Client: The target is NACHT, LRR and PYD domains-containing protein 1b allele 5-like, from Oryzias melastigma.

Target sequence: VGRAAGRGPVLEMQLAMFKEFTDSLLDREGEPRVYKNQIEGKDYMEVTNVMVNVFSEKNVLSVAAEVLRDANLEGLADELGESAAAPPPAEKEFVDKYRAELAKKLTDTNPLLDLLCSKKVLNDNSYAEIKALPTDNQRMSKLLFGSYVKSAPTCSILFNYLKDEQPFLVEELLES

Starting minibinder: MKEIEKEMKKMKKKTKRFYKRTLALRARIKKSKDKEERKRIRNKIRNMKRYYDESAEKLEEKVDKAQ

Modelled complex:
């Protein structure tokens, strides 16, 4: 979440949301709880570690849902609106439209290559050739602009991986 | 500015999702006994944060242009 220096309206919104989140988190009654000194001066990424440690992996999502609900003065309608969003594009259409952007932006490519090999999209030789390339950009360029991911079934495999593992990239591209 | 209001509302939704997904991934790291799985999840968090930050920056630029 934002650092000081040059505040526009989006940064102000981010800071306000974070303040509302932490105020609500600190206002919770009973144990276990987070104390102010545990999160003072920390950004959201650091606060998430504190929350997982205090509430445990089993409970932290339930706590987070309560905190987000209590902090959001606009109510639950925004969450329902997300559910009613326009239908997603066809998987092949998405991949075809965004090949260049995917090649440029995908990182941490080993799990994707492993998946594609296990699904027989890549044979062992193609997997080895692509994995030998030294950068994610080179790997994804060969994968996406080669002949490996052209059919609807292979595009579906890629799209579902992206939706599960890189959902904000998928959302970013769908908004462009 | 009706378009900017829609974009800000979408950004609020993205921020809530970012908060929830970050916590879910942190919880998975704490639960996991597999070093390679934890490393993969940390990379996922880093990538998710990068894309979220880029989305926020792009919207900030769009708002600046509209003013």
């Amino acid at each position: 979440v934002g650092r000081a220096a040059g505040r526009g309206p989006v940064l102000e919104m981010q800071l306000a949301m974070f303040k509302e989140f932490t105020d609500s988190l600190l206002d919770r009654e009973g144990e276990p709880r987070v104390y102010k000194n545990q999160i003072e001066g920390k950004d959201y990424m650091e606060v998430t570690n504190v929350m997982v440690n205090v509430f445990s992996e089993k409970n932290v999502l339930s706590v987070a849902a309560e905190v987000l609900r209590d902090a959001n003065l606009e109510g639950l309608a925004d969450e329902l609106g997300e559910s009613a969003a326009a239908p997603p594009p066809a998987e092949k259409e998405f991949v075809d439209k965004y090949r260049a952007e995917l090649a440029k932006k995908l990182t941490d490519t080993n799990p994707l290559l492993d998946l594609l090999c296990s699904k027989k999209v890549l044979n062992d030789n193609s997997y080895a050739e692509i994995k030998a390339l030294p950068t994610d950009n080179q790997r994804m360029s060969k994968l996406l602009f080669g002949s490996y991911v052209k059919s609807a079934p292979t595009c579906s495999i890629l799209f579902n991986y992206l939706k599960d593992e890189q959902p904000f990239l998928v959302e970013e591209l769908l908004e462009s | 500015m009706k378009e900017i209001e829609k974009e800000m509302k979408k950004m609020k939704k993205k921020t809530k999702r970012f908060y929830k997904r970050t916590l879910a991934l942190r919880a998975r790291i704490k639960k996991s006994k597999d070093k390679e799985e934890r490393k993969r999840i940390r990379n996922k968090i880093r990538n998710m944060k990068r894309y979220y930050d880029e989305s926020a920056e792009k919207l900030e630029e769009k708002v600046d242009k509209a003013q």

Consultant: All structures and binding changes here are computer predictions, with nothing measured in the lab.

Client: After K12F and A56M, does the binder attach better?

Consultant: No, it is predicted to attach far less well. In the starting design, which remains the parent, K12 lies against target M13 and M17, while A56 just grazes target V10 and Q14. The larger side chains may crowd that helix, but the variant has no reliable pose to confirm this.

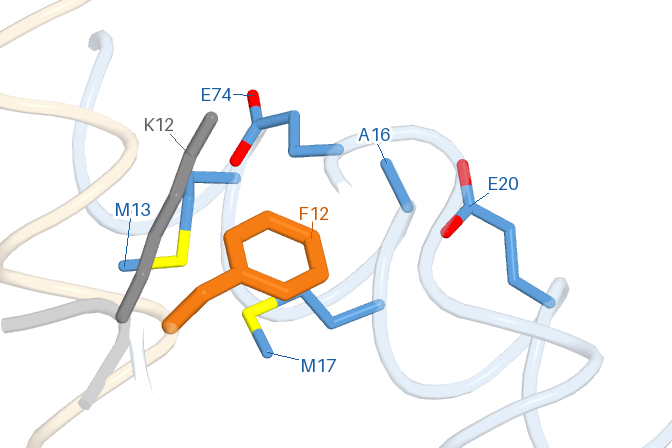
K12F, laid onto the parent's pose near target M13 and M17, with the old side chain gray, the new one orange and target residues blue. The close-ups each come from a single predicted structure, whose polar contacts are dashed; some don't hold up in repeat predictions, and the text doesn't count them.

Client: How does the K10N, K44H variant fare against the parent?

Consultant: About equally, by prediction. Binder position 10 hardly engages the target either way. H44 trades lysine's salt bridge with target E165 for a hydrogen bond to T107 and packing on D108 and Q166. Binder R21 now pairs with E165, perhaps compensating. The parent stays.

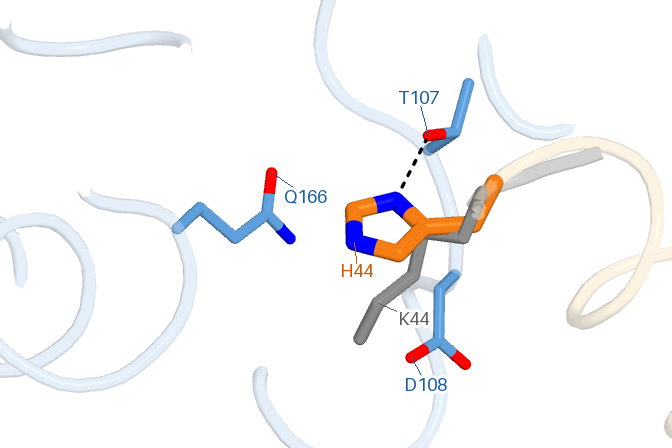
K44H near target T107, D108 and Q166, with the old binder laid onto the new pose.

Client: Is the R40Y, L59M variant likely to gain or lose affinity?

Consultant: Likely neither. Y40 replaces arginine's salt bridge to target E165 with a hydrogen bond, and M59 covers target V10 as leucine does. Each seems an adequate stand-in, but neither is kept.

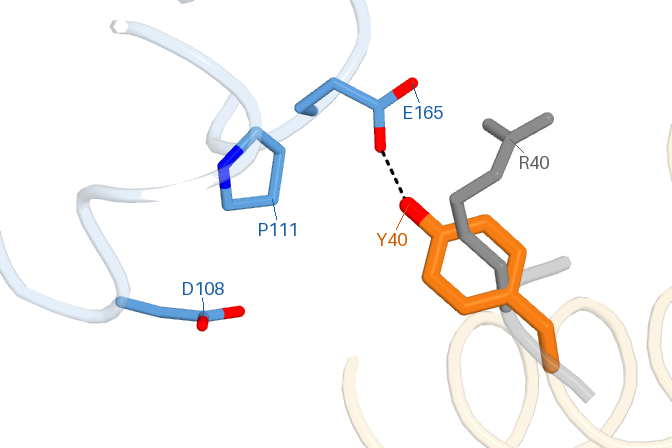
R40Y beside target D108, P111 and E165.

Client: If A56F and E60Y were the only differences, would binding remain the same?

Consultant: No, predicted binding falls sharply. F56 reaches target V10, M13 and Q14, and Y60 rests on R7 and V10. However, E60's hydrogen bonds to the backbone of target G8 and V10 disappear, as does binder Y52's bond to Q14. The rings probably disrupt these polar anchors, so both are dropped.

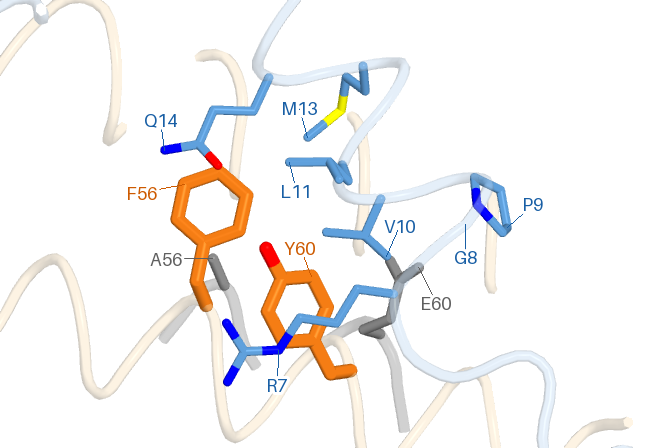
A56F and E60Y along target R7 to Q14.

Client: Do N47L and E54N make the binder attach better?

Consultant: No, the prediction is about as before. Leucine cannot make N47's hydrogen bond to target T107, which appears dispensable, and binder position 54 has no lasting contact in either form. The parent is unchanged.

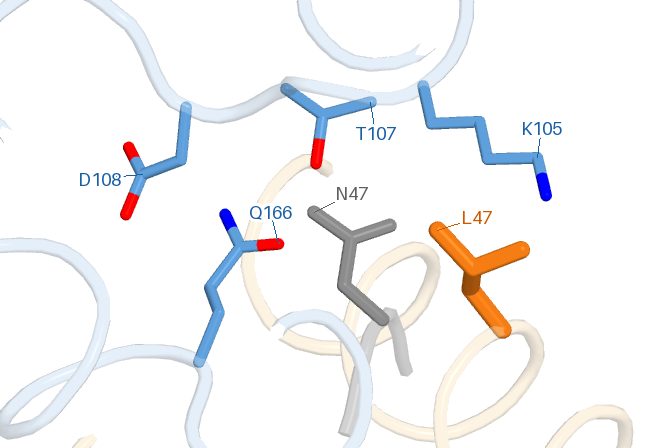
N47L near target K105, T107, D108 and Q166.

Client: How does the variant with K20Y and R26Q fare?

Consultant: It is predicted to fare better and becomes the parent. In the binder's first helix, K20 touches only target L68, whereas Y20 spreads across L61, A64, A65, L68, L76 and L80. An aromatic ring suits that nonpolar patch better than a charged chain. Q26 retains hydrogen bonds to target T48 and N49 but loses the one to M45's backbone. The tyrosine is the likelier contributor, though it isn't tested alone.

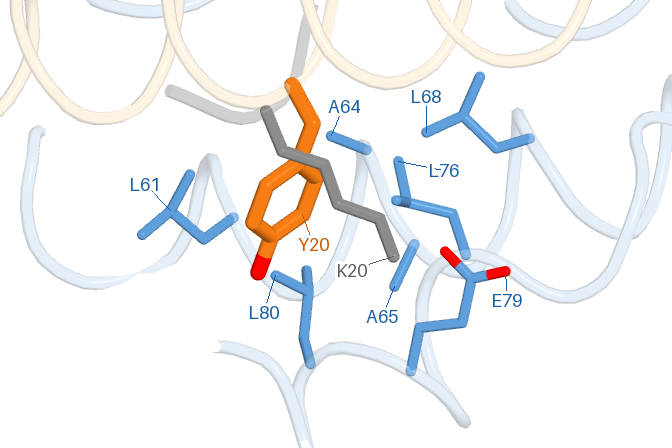
K20Y among target L61, A64, A65, L68, L76 and L80.

Client: Would Y20A with Y52F gain or lose affinity?

Consultant: It is likely to lose a great deal, so the parent stands. A20 only brushes target L61 and L68, leaving the patch largely uncovered. F52 lacks the hydroxyl that bonds to target Q14. Either loss could matter.

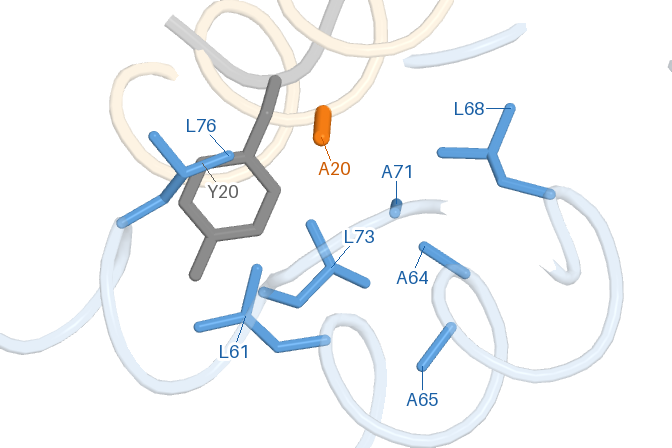
Y20A facing target L61, A64, A65, L68, L73 and L76.

Client: With only K13R and L23I changed, would binding stay the same?

Consultant: No, it is predicted to increase, making this the new parent. K13 has no persistent partner, but R13 forms a salt bridge with target E175. I23 keeps leucine's contacts with target T48 and M51 and adds V60, L61 and A64, suggesting that its branched shape fits this hydrophobic site better. Binder K16 and Q26 also gain hydrogen bonds to the backbone of target L68 and M45, respectively. The substitutions' shares can't be separated.

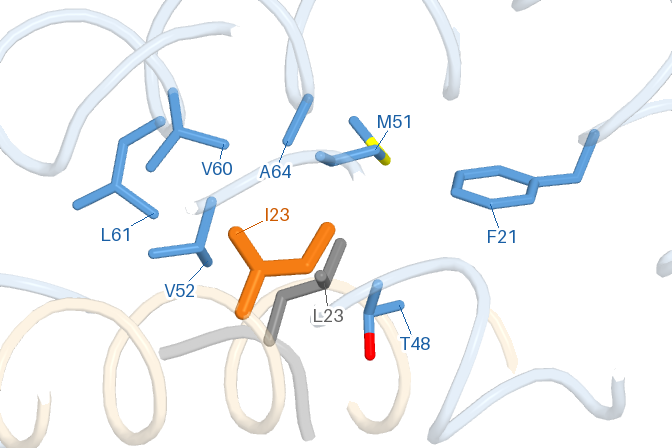
L23I surrounded by target F21, T48, M51, V60, L61 and A64.

Client: Is attachment better after Y19F and Y20A?

Consultant: No, it is predicted to be much weaker, and both are discarded. F19 preserves tyrosine's packing on target F18, F21, Y44 and L68, adding M17 and L73. A20 gives up the ring's broad contacts and touches only target L80. Both variants containing Y20A drop steeply, which points to that ring's importance.

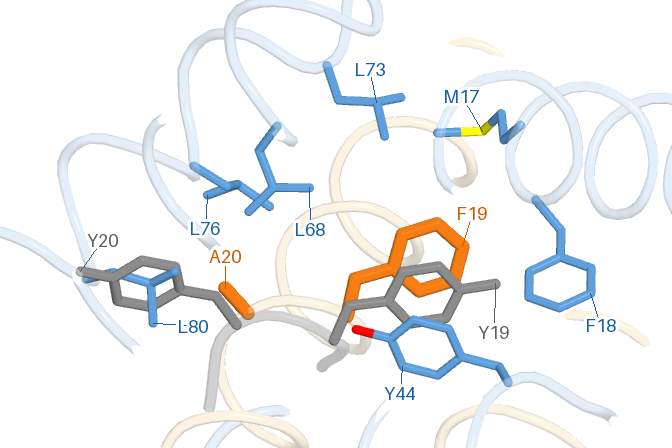
Y19F and Y20A near target M17, F18, Y44, L68, L73, L76 and L80.

Client: How does A24I with R28W compare with the parent?

Consultant: It fares worse in the prediction and isn't kept. I24 adds target L80 to alanine's contact with L61, but binder I23 loses L61, possibly through crowding. W28 forfeits arginine's hydrogen bond to the backbone of target L80 and finds no stable replacement.

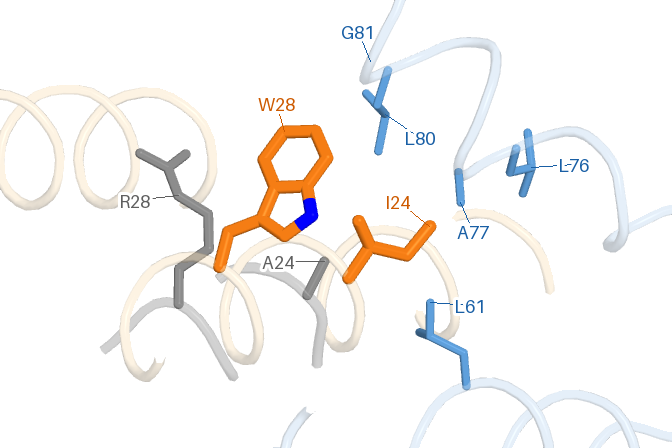
A24I and R28W near target L61, L76, A77, L80 and G81.

Client: Is affinity likely to rise or fall with R17K and R50K?

Consultant: It probably holds. K17 maintains the salt bridge with target E171 while losing arginine's packing on L76, so the charge may be what counts. Binder R50 scarcely reaches target D108, leaving K50 little to lose. The parent stays.

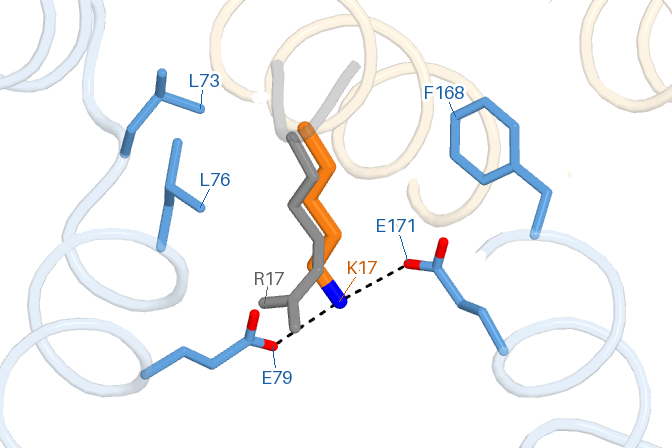
R17K near target L76, F168 and E171.

Client: If Y19W and R28E were the only differences, would binding remain the same?

Consultant: Yes, it is expected to stay about level, and the parent remains. W19 covers the same target F18, F21, Y44 and L68 as tyrosine, plus M17, so this site seems to accept a larger ring. E28 loses the bond to target L80's backbone. That suggests the previous decline with A24I and R28W has a cause beyond this bond.

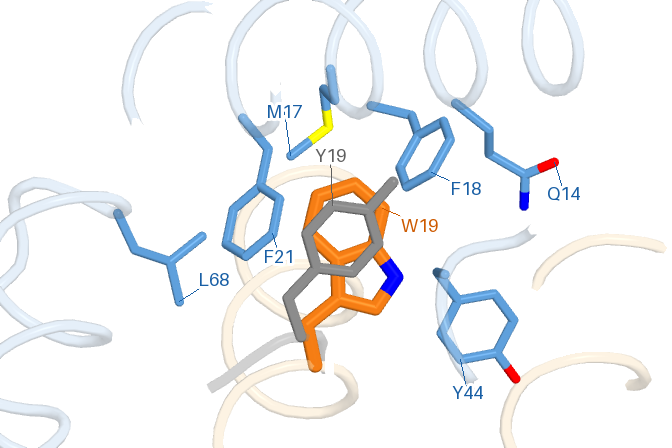
Y19W against target M17, F18, F21, Y44 and L68.

Client: Does the binder attach better with R13P and I23E?

Consultant: No, predicted attachment is far poorer, with no trustworthy pose, so both are rejected. Proline cannot reproduce R13's salt bridge to target E175 and tends to break helices. Glutamate would put a charge where I23 meets target M51, V60 and L61. Either could explain the result.

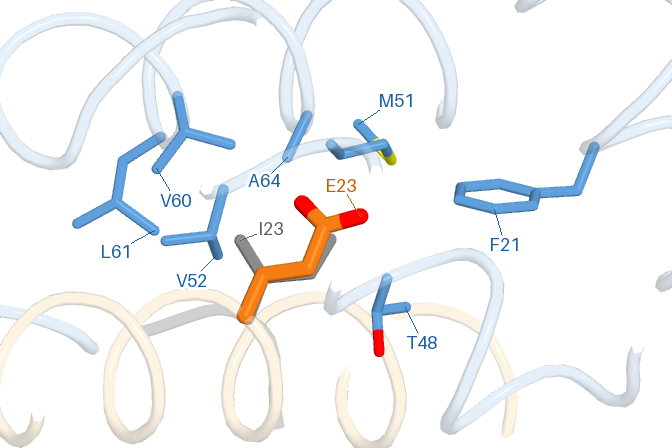
I23E, laid onto the parent's pose among target T48, M51, V60, L61 and A64.

Client: How does the I23Y, K30T variant fare?

Consultant: Far worse, as modelled, so the parent stands. Y23 retains much of isoleucine's packing and bonds to target V60's backbone, but loses L61. T30 still touches target V52, without lysine's hydrogen bonds to the backbone of V52 and N53. Binder K16 and F18 also lose contacts with target L68 and Y44, respectively. The ring may be too bulky, though the missing lysine could matter too.

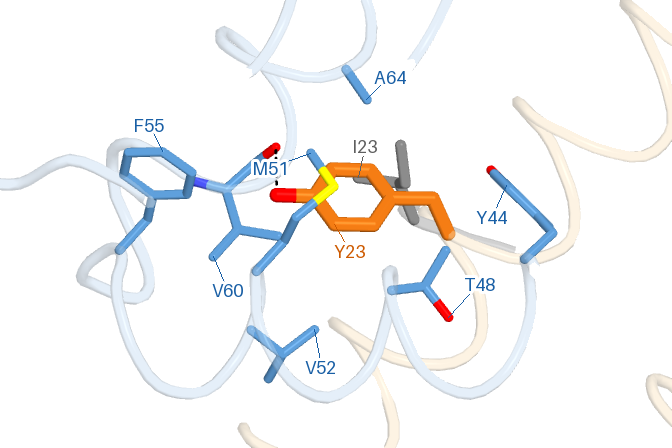
I23Y near target T48, M51, V52, V60 and A64.

Client: Would M11V with F18M gain or lose affinity?

Consultant: It is likely to lose affinity, and neither is retained. V11 still touches target M13. Binder F18 packs against target Y44 and F168, while M18 reaches only Y44. The pose shifts, and binder Y20 loses target A65 and L73 while gaining L80. The phenylalanine may help seat the helix, although its effect isn't isolated.

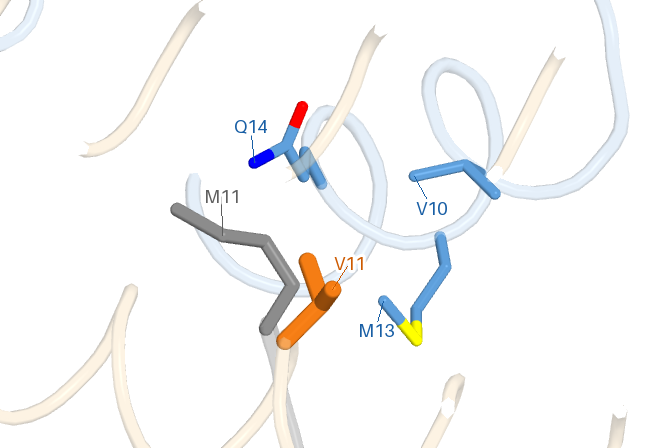
M11V beside target V10, M13 and Q14.

Client: With T22W and Y52V as the only changes, would binding be the same?

Consultant: No, it is predicted to decrease, so both are dropped. W22 extends threonine's contact with target M45 to Y44 and T48, but binder F18 loses Y44. V52 gives up tyrosine's hydrogen bond to target Q14 and its packing on F168. The added bulk may displace a neighbor, or simply fail to offset the missing tyrosine.

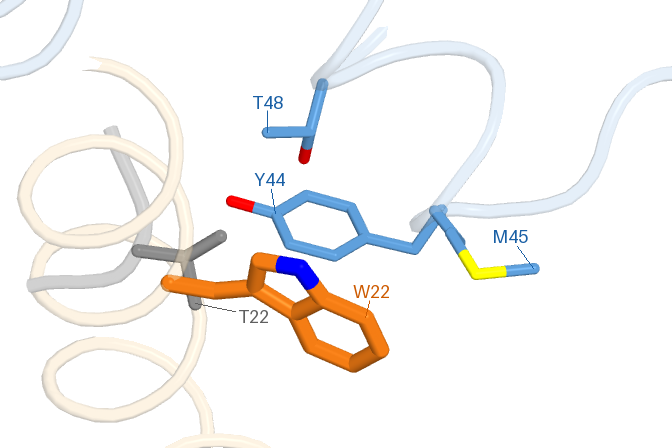
T22W against target Y44, M45 and T48.

Client: Which design comes out best overall?

Consultant: The one carrying K13R, K20Y, L23I and R26Q. It is predicted to bind far better than the start, with a confidently modelled interface.

Final sequence: MKEIEKEMKKMKRKTKRFYYRTIALQARIKKSKDKEERKRIRNKIRNMKRYYDESAEKLEEKVDKAQ

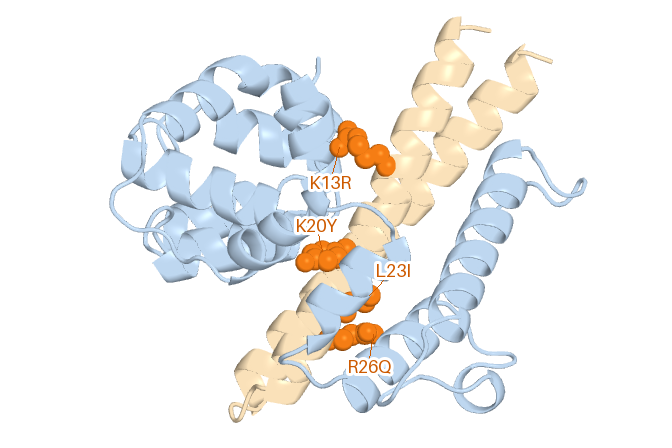
The final complex, with the target pale blue, the binder pale orange and side chains that differ from the start as orange spheres.

Client: What does this target want from a binder?

Consultant: The predictions favor a hydrophobic core on the binder's first helix. Position 20 wants a large ring over the target's leucine-rich patch around L61, L68 and L76. Position 23 suits isoleucine against target M51, V60 and A64. Position 19 takes tyrosine or tryptophan by target F21 and Y44, and phenylalanine at 18 spans target Y44 and F168.

Around that core, they favor positive charges at binder 13 and 17, facing target E175 and E171. They also favor hydrogen bonds from binder Q26 to target T48 and N49, K30 to the V52 and N53 backbone, Y52 to Q14, and E60 to the G8 and V10 backbone. Binder positions 10, 40, 44, 47, 50 and 54 look more forgiving.

The predictions discourage alanine at 20, glutamate or tyrosine at 23, proline at 13, removing the tyrosine at 52, and extra bulk at 12, 22, 24 or 56. Because substitutions come in pairs, each of these individual preferences remains an inference.